Researcher: A binder at this site has to cover exposed leucine and methionine side chains while satisfying the backbone groups and charges around them. The target is a DUF167 family protein from Pedomonas, and the design is a 73-residue minibinder.

Target sequence: MNAAAPRSEAGLRVSVRVTPKGGRDAITGASRDEAGQCRLTLKVSAPPAEGAANAAVVALIAKTFQVSKSRVSMLRGDTAREKLLLIEGDMKALEDRFAELERSSS

Starting binder: EIVLLEDININGRKYRVGAFKDEDPDGKTYYNVQIRIPLKEKDGEPDYKYVFFKLNEKEIEEFIKAVRELAAQ

Predicted complex (target, then binder):
Amino acid sequence: MNAAAPRSEAGLRVSVRVTPKGGRDAITGASRDEAGQCRLTLKVSAPPAEGAANAAVVALIAKTFQVSKSRVSMLRGDTAREKLLLIEGDMKALEDRFAELERSSS
Amino acid sequence: EIVLLEDININGRKYRVGAFKDEDPDGKTYYNVQIRIPLKEKDGEPDYKYVFFKLNEKEIEEFIKAVRELAAQ
Repeated sequence: MNAAAPRSEAGLRVSVRVTPKGGRDAITGASRDEAGQCRLTLKVSAPPAEGAANAAVVALIAKTFQVSKSRVSMLRGDTAREKLLLIEGDMKALEDRFAELERSSS
Repeated sequence: EIVLLEDININGRKYRVGAFKDEDPDGKTYYNVQIRIPLKEKDGEPDYKYVFFKLNEKEIEEFIKAVRELAAQ
């Protein structure tokens, strides 16, 4: 019974590494780290200033996992390159989508 | 570890406030606070700005209490 931790009870945590510049916004890689944490690499064309990159990352993630931007929370995003996101939604669908990305990035 | 994730309504606008427990390379605990600020919708979709700051263990308890009081309204 997990009733004592009522927060993002149905969410996928994804660490994201952002390439500082690029052409079209895109996911460029997907893997898991040593602890099994989902990890994405991606590029966005938005400049890093004033959080524009954060907004672009949220938009790309929302599109990729087919959820509203309102379901994407940025838990850590104060650096230009490394961000941690929470994606709320159907866990099976979210994990299936990540697995597709993992297969594509080999 | 997420220690706070609340939506606060201020003048009809929904702000999201979260706090994430983290460690620096020296093993010192700190809390990443994020505020998701709603902006005017863009092309009919939500648009947000994110503000981040850090709090220590002494500060975070009072911050969580204050946010939860606001969220309960």

How do they meet?

Modeller: The binder lays a four-stranded sheet against the target strand running from V72 to R76 and its surroundings, including a helix bearing K69 and S70. Every structure and binding effect here comes from computation, with nothing measured. Each step mutates the binder and is compared with the reference, the best design so far.

Researcher: What do L4E, R16T and F52H do?

Modeller: Predicted affinity decreases sharply, and the variant cannot be placed reliably on the target. In the reference, binder R16 hydrogen-bonds to target S73 and pairs with E88, while binder F52 rests against target M74, R76, G77 and D78. Threonine lacks arginine's reach and charge, and histidine is more polar than phenylalanine, so either could contribute. Binder L4 has no stable contact to lose.

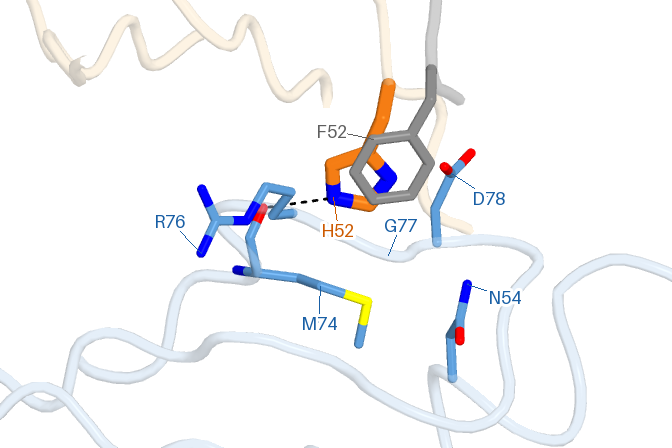
F52H near target M74, R76 and D78, with the old side chain gray, the new one orange and target residues blue. Here and below, any dashes link polar atoms that lie close in one sampled model; the text follows the consensus of the predictions, so the two can differ.

Researcher: What about F20I, D22F and F52Y?

Modeller: This variant is predicted to bind far worse, with no dependable pose. The mutations remove the ring covering target L75 and L84, take away the acid paired with target R76, and add a hydroxyl to the ring on target M74. Their effects cannot be separated.

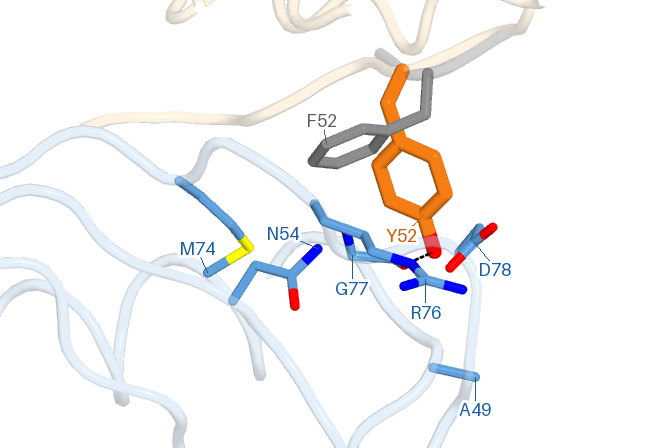
F52Y beside target M74, R76, G77 and D78.

Researcher: And Y50F alone?

Modeller: It is expected to reduce affinity. Binder Y50, on strand 4, lies against target V58 and M74. Phenylalanine keeps the ring, yet the pose becomes uncertain. The hydroxyl seems to matter, although these contacts do not show why.

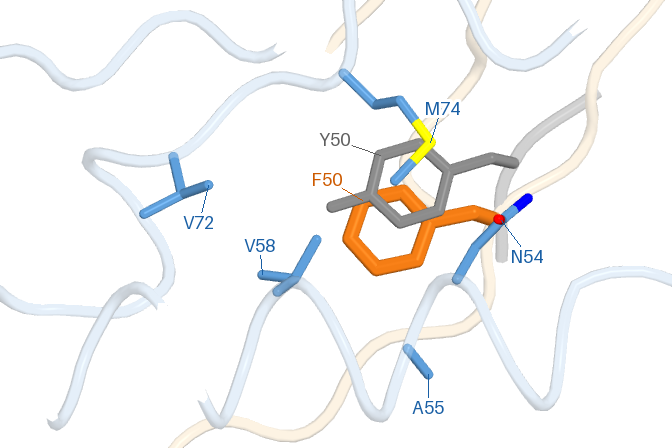
Y50F with target V58, V72 and M74.

Researcher: How does Y50Q fare alongside E1Q and L4V?

Modeller: The set is predicted to be severely damaging, and no trustworthy complex emerges. Binder E1 only grazes target R13 and binder L4 has no regular partner, so losing the aromatic surface over target V58 and M74 is the likeliest cause.

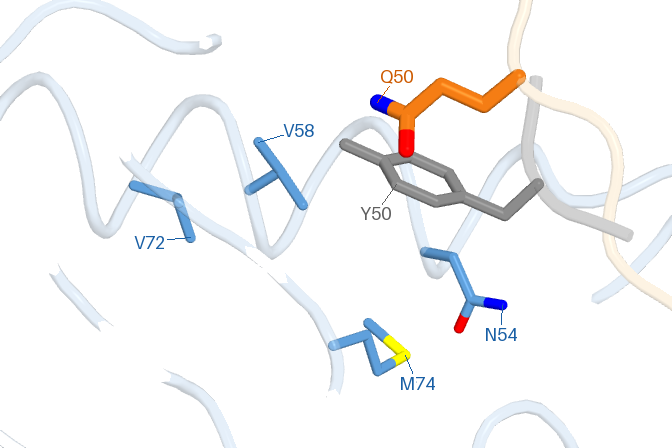
Y50Q near target N54, V58 and M74.

Researcher: What happens with E6I, F20L and D22E?

Modeller: Predicted affinity increases, making this the reference. On strand 2, binder E22 keeps the salt bridge to target R76 with a longer side chain. Binder L20 only brushes target L75 and L84, where phenylalanine sits more firmly, and binder I6 has no lasting contact. No new interaction clearly explains the gain.

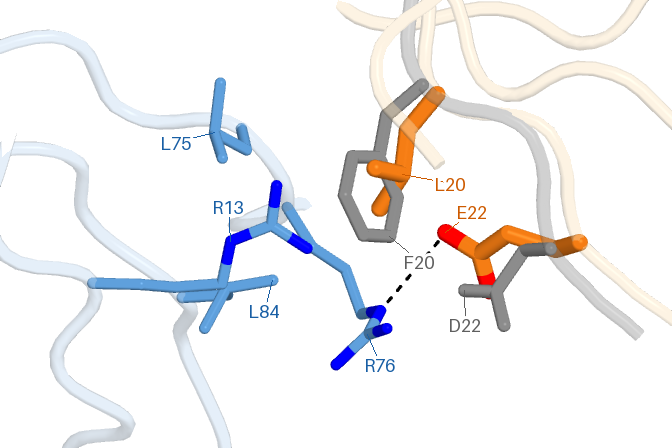
F20L and D22E with target R13, L75, R76 and L84.

Researcher: And L20A, E22K and F52H?

Modeller: They are predicted to impair binding greatly, leaving the pose unresolved. Lysine puts a positive charge where an acid pairs with target R76, which may repel it. Alanine and histidine also offer less hydrophobic surface near target L75 and M74.

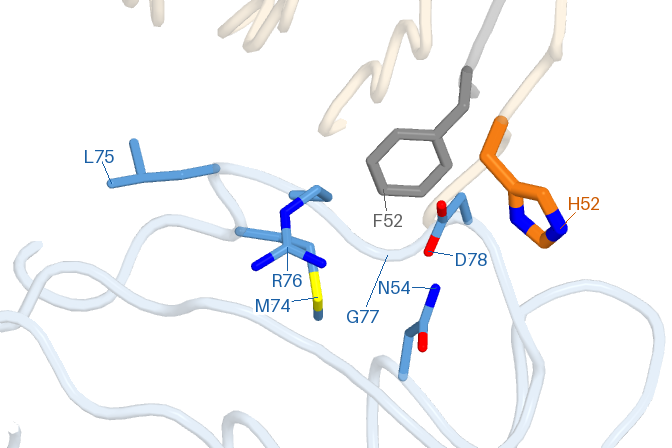
F52H beside target M74, L75, R76 and D78.

Researcher: What comes of D7L, E45P and Y48I?

Modeller: Predicted affinity decreases steeply, without a credible pose. Binder E45, in a loop, forms a salt bridge with target K69 that proline cannot make. Isoleucine may also fit less well than the flat tyrosine against target K69 and S70. Binder D7 has no consistent contact in the reference.

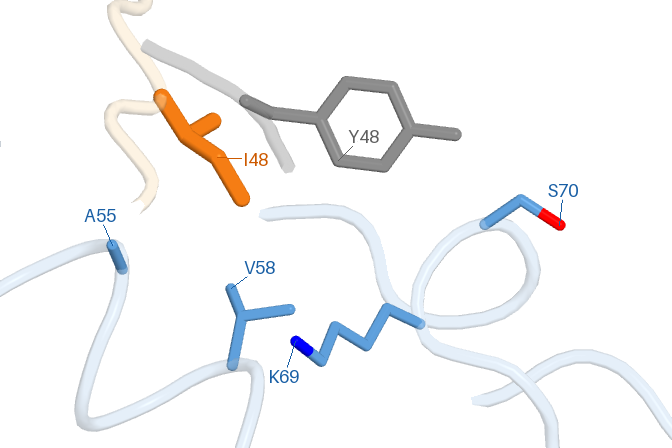
Y48I near target V58, K69 and S70.

Researcher: What does Q34T do by itself?

Modeller: It is predicted to improve binding and is carried forward. On strand 3, glutamine leans on target L75, whereas threonine hydrogen-bonds to the backbone of target M74 and L75. Its short side chain probably holds the hydroxyl at a suitable distance, outweighing the lost contact between binder F52 and target R76.

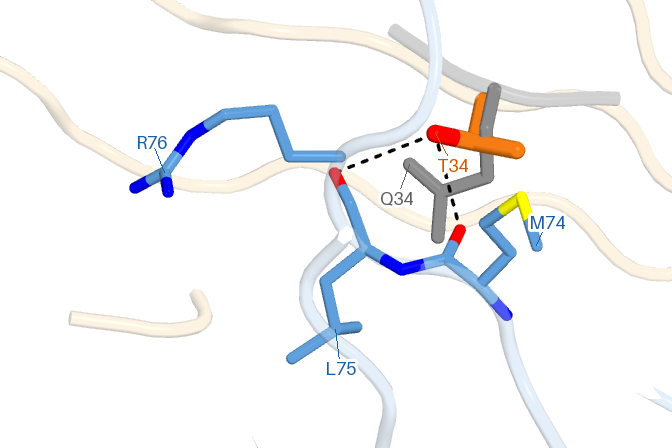
Q34T with target M74, L75 and R76.

Researcher: How about E22Q, T34W and F52L?

Modeller: Together they are expected to reduce affinity substantially. The salt bridge to target R76 becomes a hydrogen bond, tryptophan trades threonine's backbone bonds for packing, and leucine misses target M74 and G77. The binder shifts, perhaps to accommodate tryptophan's bulk, and its K54 loses a salt bridge to target D78.

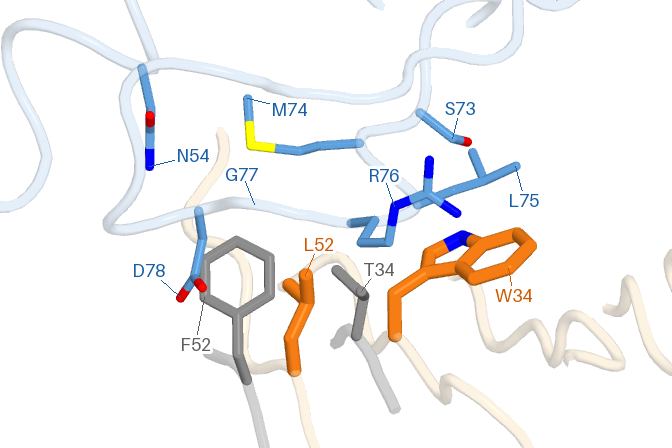
F52L and T34W along target residues S73 to D78.

Researcher: And R36T?

Modeller: It is predicted to be tolerated, with about the same affinity, so the reference stays. Binder R36 hydrogen-bonds to the backbone of target S70 and V72, while threonine makes no stable contact. Salt bridges to target E88 and K69 also disappear, and binder T34 gains packing against target M74. The contacts do not explain why these losses cost so little.

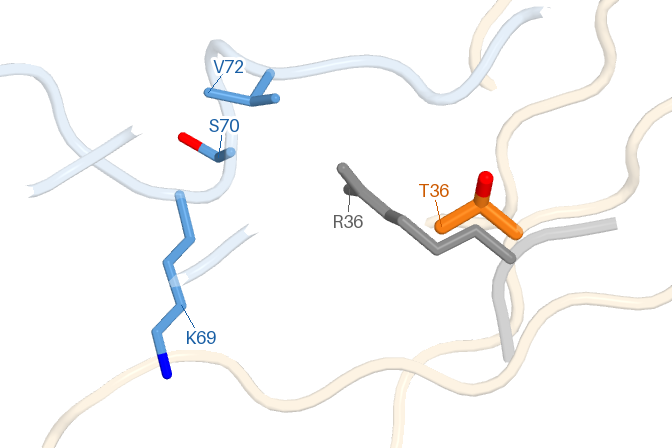
R36T near target K69, S70 and V72.

Researcher: What about V3Q, R16Y and Y50F?

Modeller: The design is predicted to bind much worse. Binder Y16 touches target R7 and S73 but gives up arginine's hydrogen bonds and its salt bridge to target E88, a plausible cost. Binder F50 still covers target V58 and M74, though that mutation is already unfavorable alone. Binder Q3 finds no regular partner.

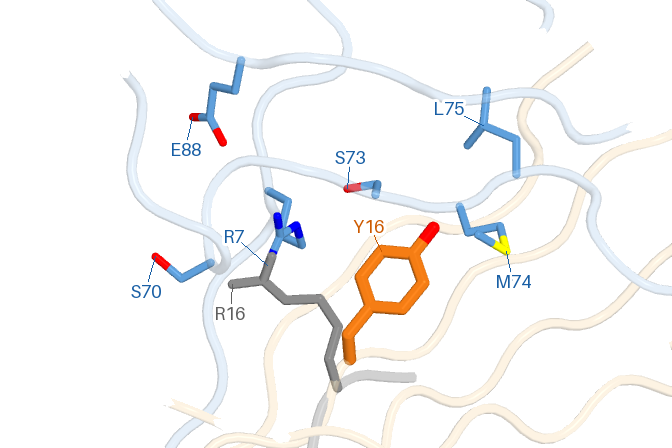
R16Y with target R7, S70, S73 and E88.

Researcher: What is the effect of L4I?

Modeller: A large decrease in predicted affinity. Neither side chain holds a target contact, but strand 1 rearranges its interactions: binder I2 leaves target R13 and L75, which meet binder E1 and V3 instead. The salt bridge to target K69 also goes. Isoleucine branches closer to the backbone, which may alter how the strand sits.

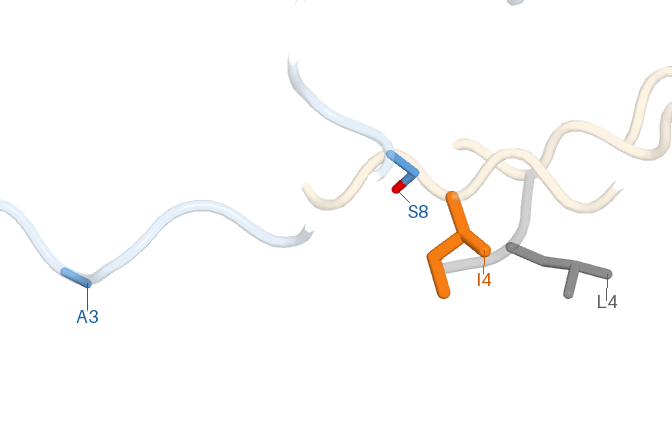
L4I with target A3 and S8.

Researcher: And V3Y, R36M and Y48Q?

Modeller: These are predicted to be highly damaging. Binder Y3 gains broad packing, including target R13, L75 and L86, but the pose moves. Positions 36 and 48 release the target helix, binder I2 loses its packing, and binder F52 leaves target D78. The new contacts apparently cannot replace the old ones.

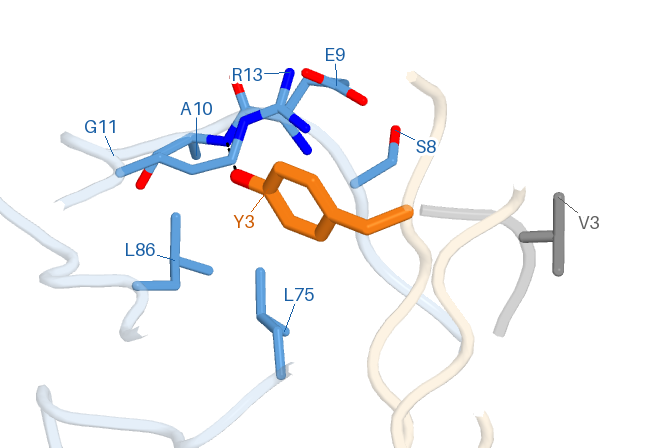
V3Y near target E9, R13, L75 and L86, with the old binder laid onto the new pose.

Researcher: How do N32F, R36K and E45Y fare?

Modeller: Predicted affinity decreases greatly. Binder F32 settles against target R76, but lysine loses the backbone bonds to target S70 and V72, and tyrosine only skims target K69 where glutamate forms a salt bridge. In the shifted pose, binder Y48 also leaves that helix, suggesting that this end of the interface loosens.

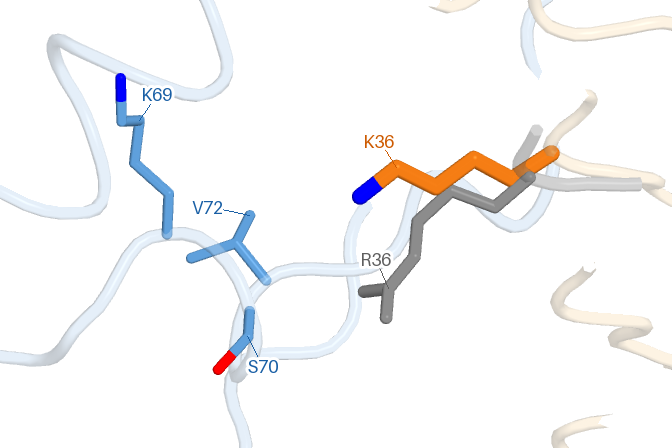
R36K beside target K69, S70 and V72.

Researcher: What do E1D, T34M and A66K give?

Modeller: They are expected to enhance affinity, and all three enter the reference. Methionine gives up threonine's hydrogen bonds for light contact with target S73, M74 and L75. Meanwhile binder Y50 gains hydrogen bonds to the backbone of target V72 and M74, which may more than compensate. Binder D1 still grazes target R13, and K66, on the binder's helix, has no stable contact. No single mutation can take the credit.

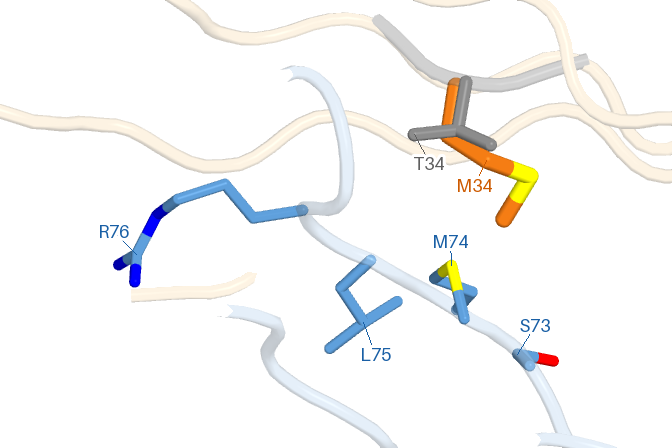
T34M with target S73, M74, L75 and R76.

Researcher: And R36K on its own?

Modeller: It is predicted to impair binding. Lysine keeps the backbone bonds to target S70 and V72 but lacks arginine's packing against S70. Since threonine loses more and is tolerated in an earlier reference, lost contact alone does not explain this.

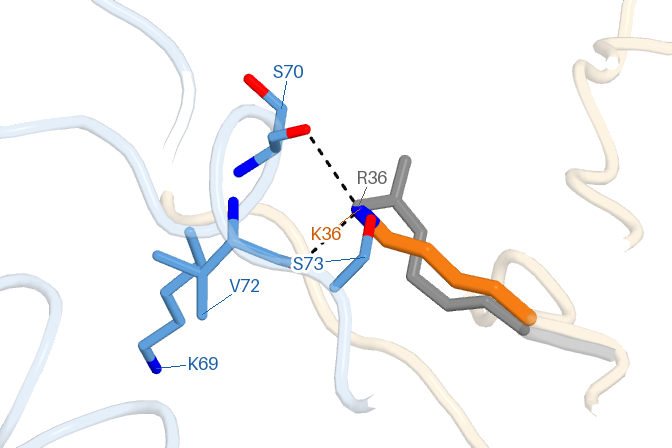
R36K near target S70, V72 and S73.

Researcher: What about D7L alone?

Modeller: Predicted affinity decreases. Binder D7 now lightly touches target R7, whereas leucine does not, and binder R16 loses its hydrogen bond to target S73. The acid may help offset the like charges of target R7 and binder R16, which lie close together.

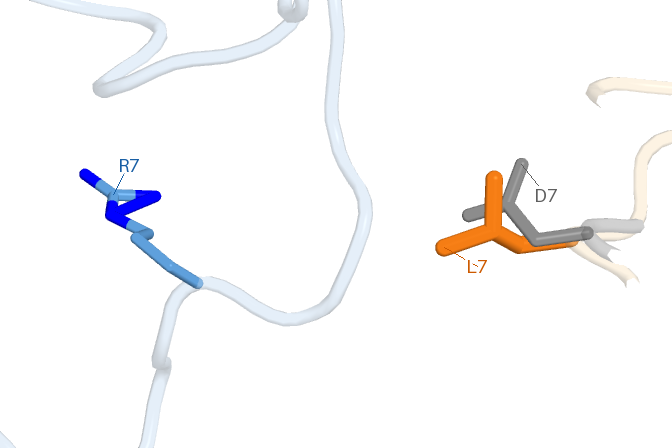
D7L with target R7.

Researcher: What happens with L20P, N32Y and M34W?

Modeller: The variant is predicted to bind far worse, and its placement is uncertain. In the reference, binder L20 rests on target L75 and binder N32 hydrogen-bonds to that residue's backbone. Proline may disrupt strand 2, while two large rings could crowd the target strand.

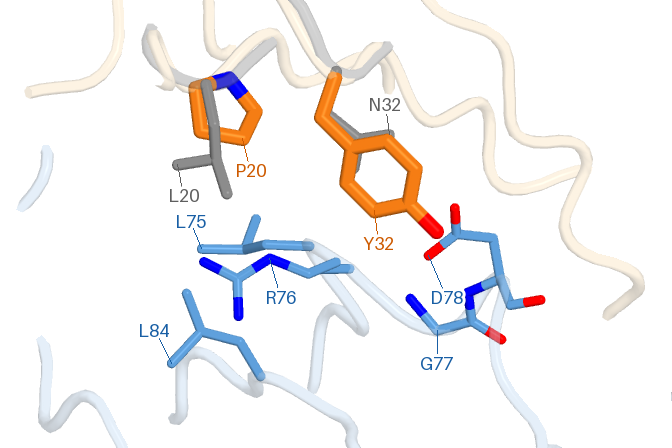
N32Y and L20P near target L75, R76 and L84, with the variant laid onto the earlier design's pose.

Researcher: And R16K, E45L and Y48R?

Modeller: This step is expected to reduce affinity. Lysine keeps the salt bridge to target E88 but not the bond to S73, leucine drops target K69, and arginine finds the backbone of target K69 and V72. The pose shifts, weakening strand 4's hold elsewhere: binder Y50, F52 and K54 each lose an interaction, which probably contributes.

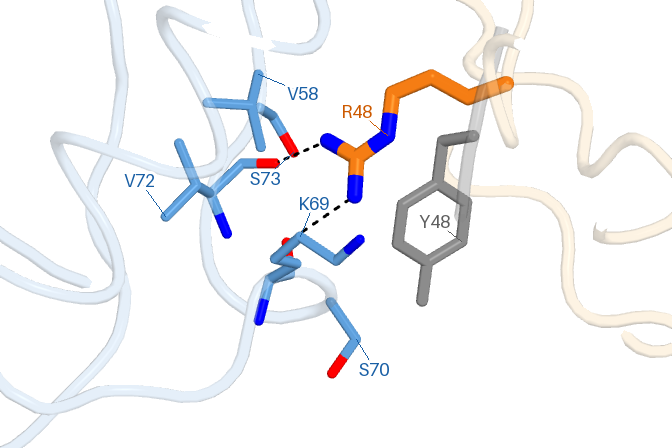
Y48R beside target K69, S70 and V72.

Researcher: Which design is best overall?

Modeller: The one carrying E1D, E6I, F20L, D22E, Q34M (by way of threonine) and A66K. It is predicted to bind far better than the start, with a confidently modelled interface.

Final binder: DIVLLIDININGRKYRVGALKEEDPDGKTYYNVMIRIPLKEKDGEPDYKYVFFKLNEKEIEEFIKKVRELAAQ

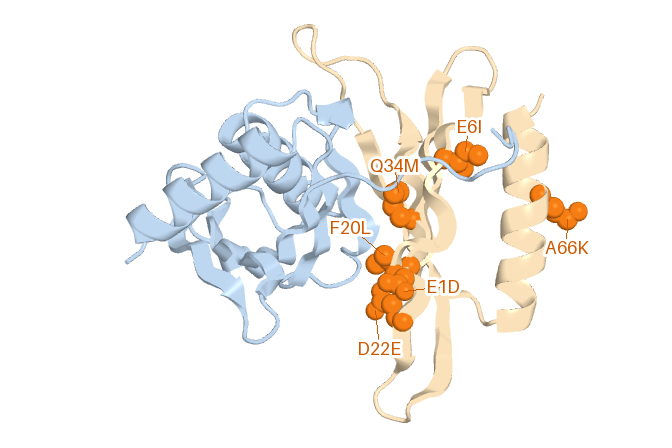
The final complex, with the target pale blue, the binder pale orange and side chains that differ from the start as orange spheres.

Researcher: What does this target want from a binder?

Modeller: The predictions favor an aromatic row on binder strand 4: Y48 against target K69 and S70, Y50 over target V58 and M74, and F52 on target M74 and R76 to D78. The clearest case is Y50, whose hydroxyl can bond to the target backbone; the other two change only in combinations. Binder I2 and L20 supply aliphatic cover for target L75, and binder N32 bonds to its backbone. Position 34 suits threonine, or methionine alongside its accompanying mutations.

Around that center, the favored design matches charges: binder R16, E22, E45 and K54 face target E88, R76, K69 and D78, respectively. Aspartate is preferred over leucine at binder position 7, and position 36 accepts arginine or threonine better than lysine.

The predictions argue against isoleucine at position 4, and against combinations that remove the aromatic rings, break the charge pairs, or put tryptophan at 34 or proline in strand 2. Here, new contacts that come with a shifted pose do not make up for those lost.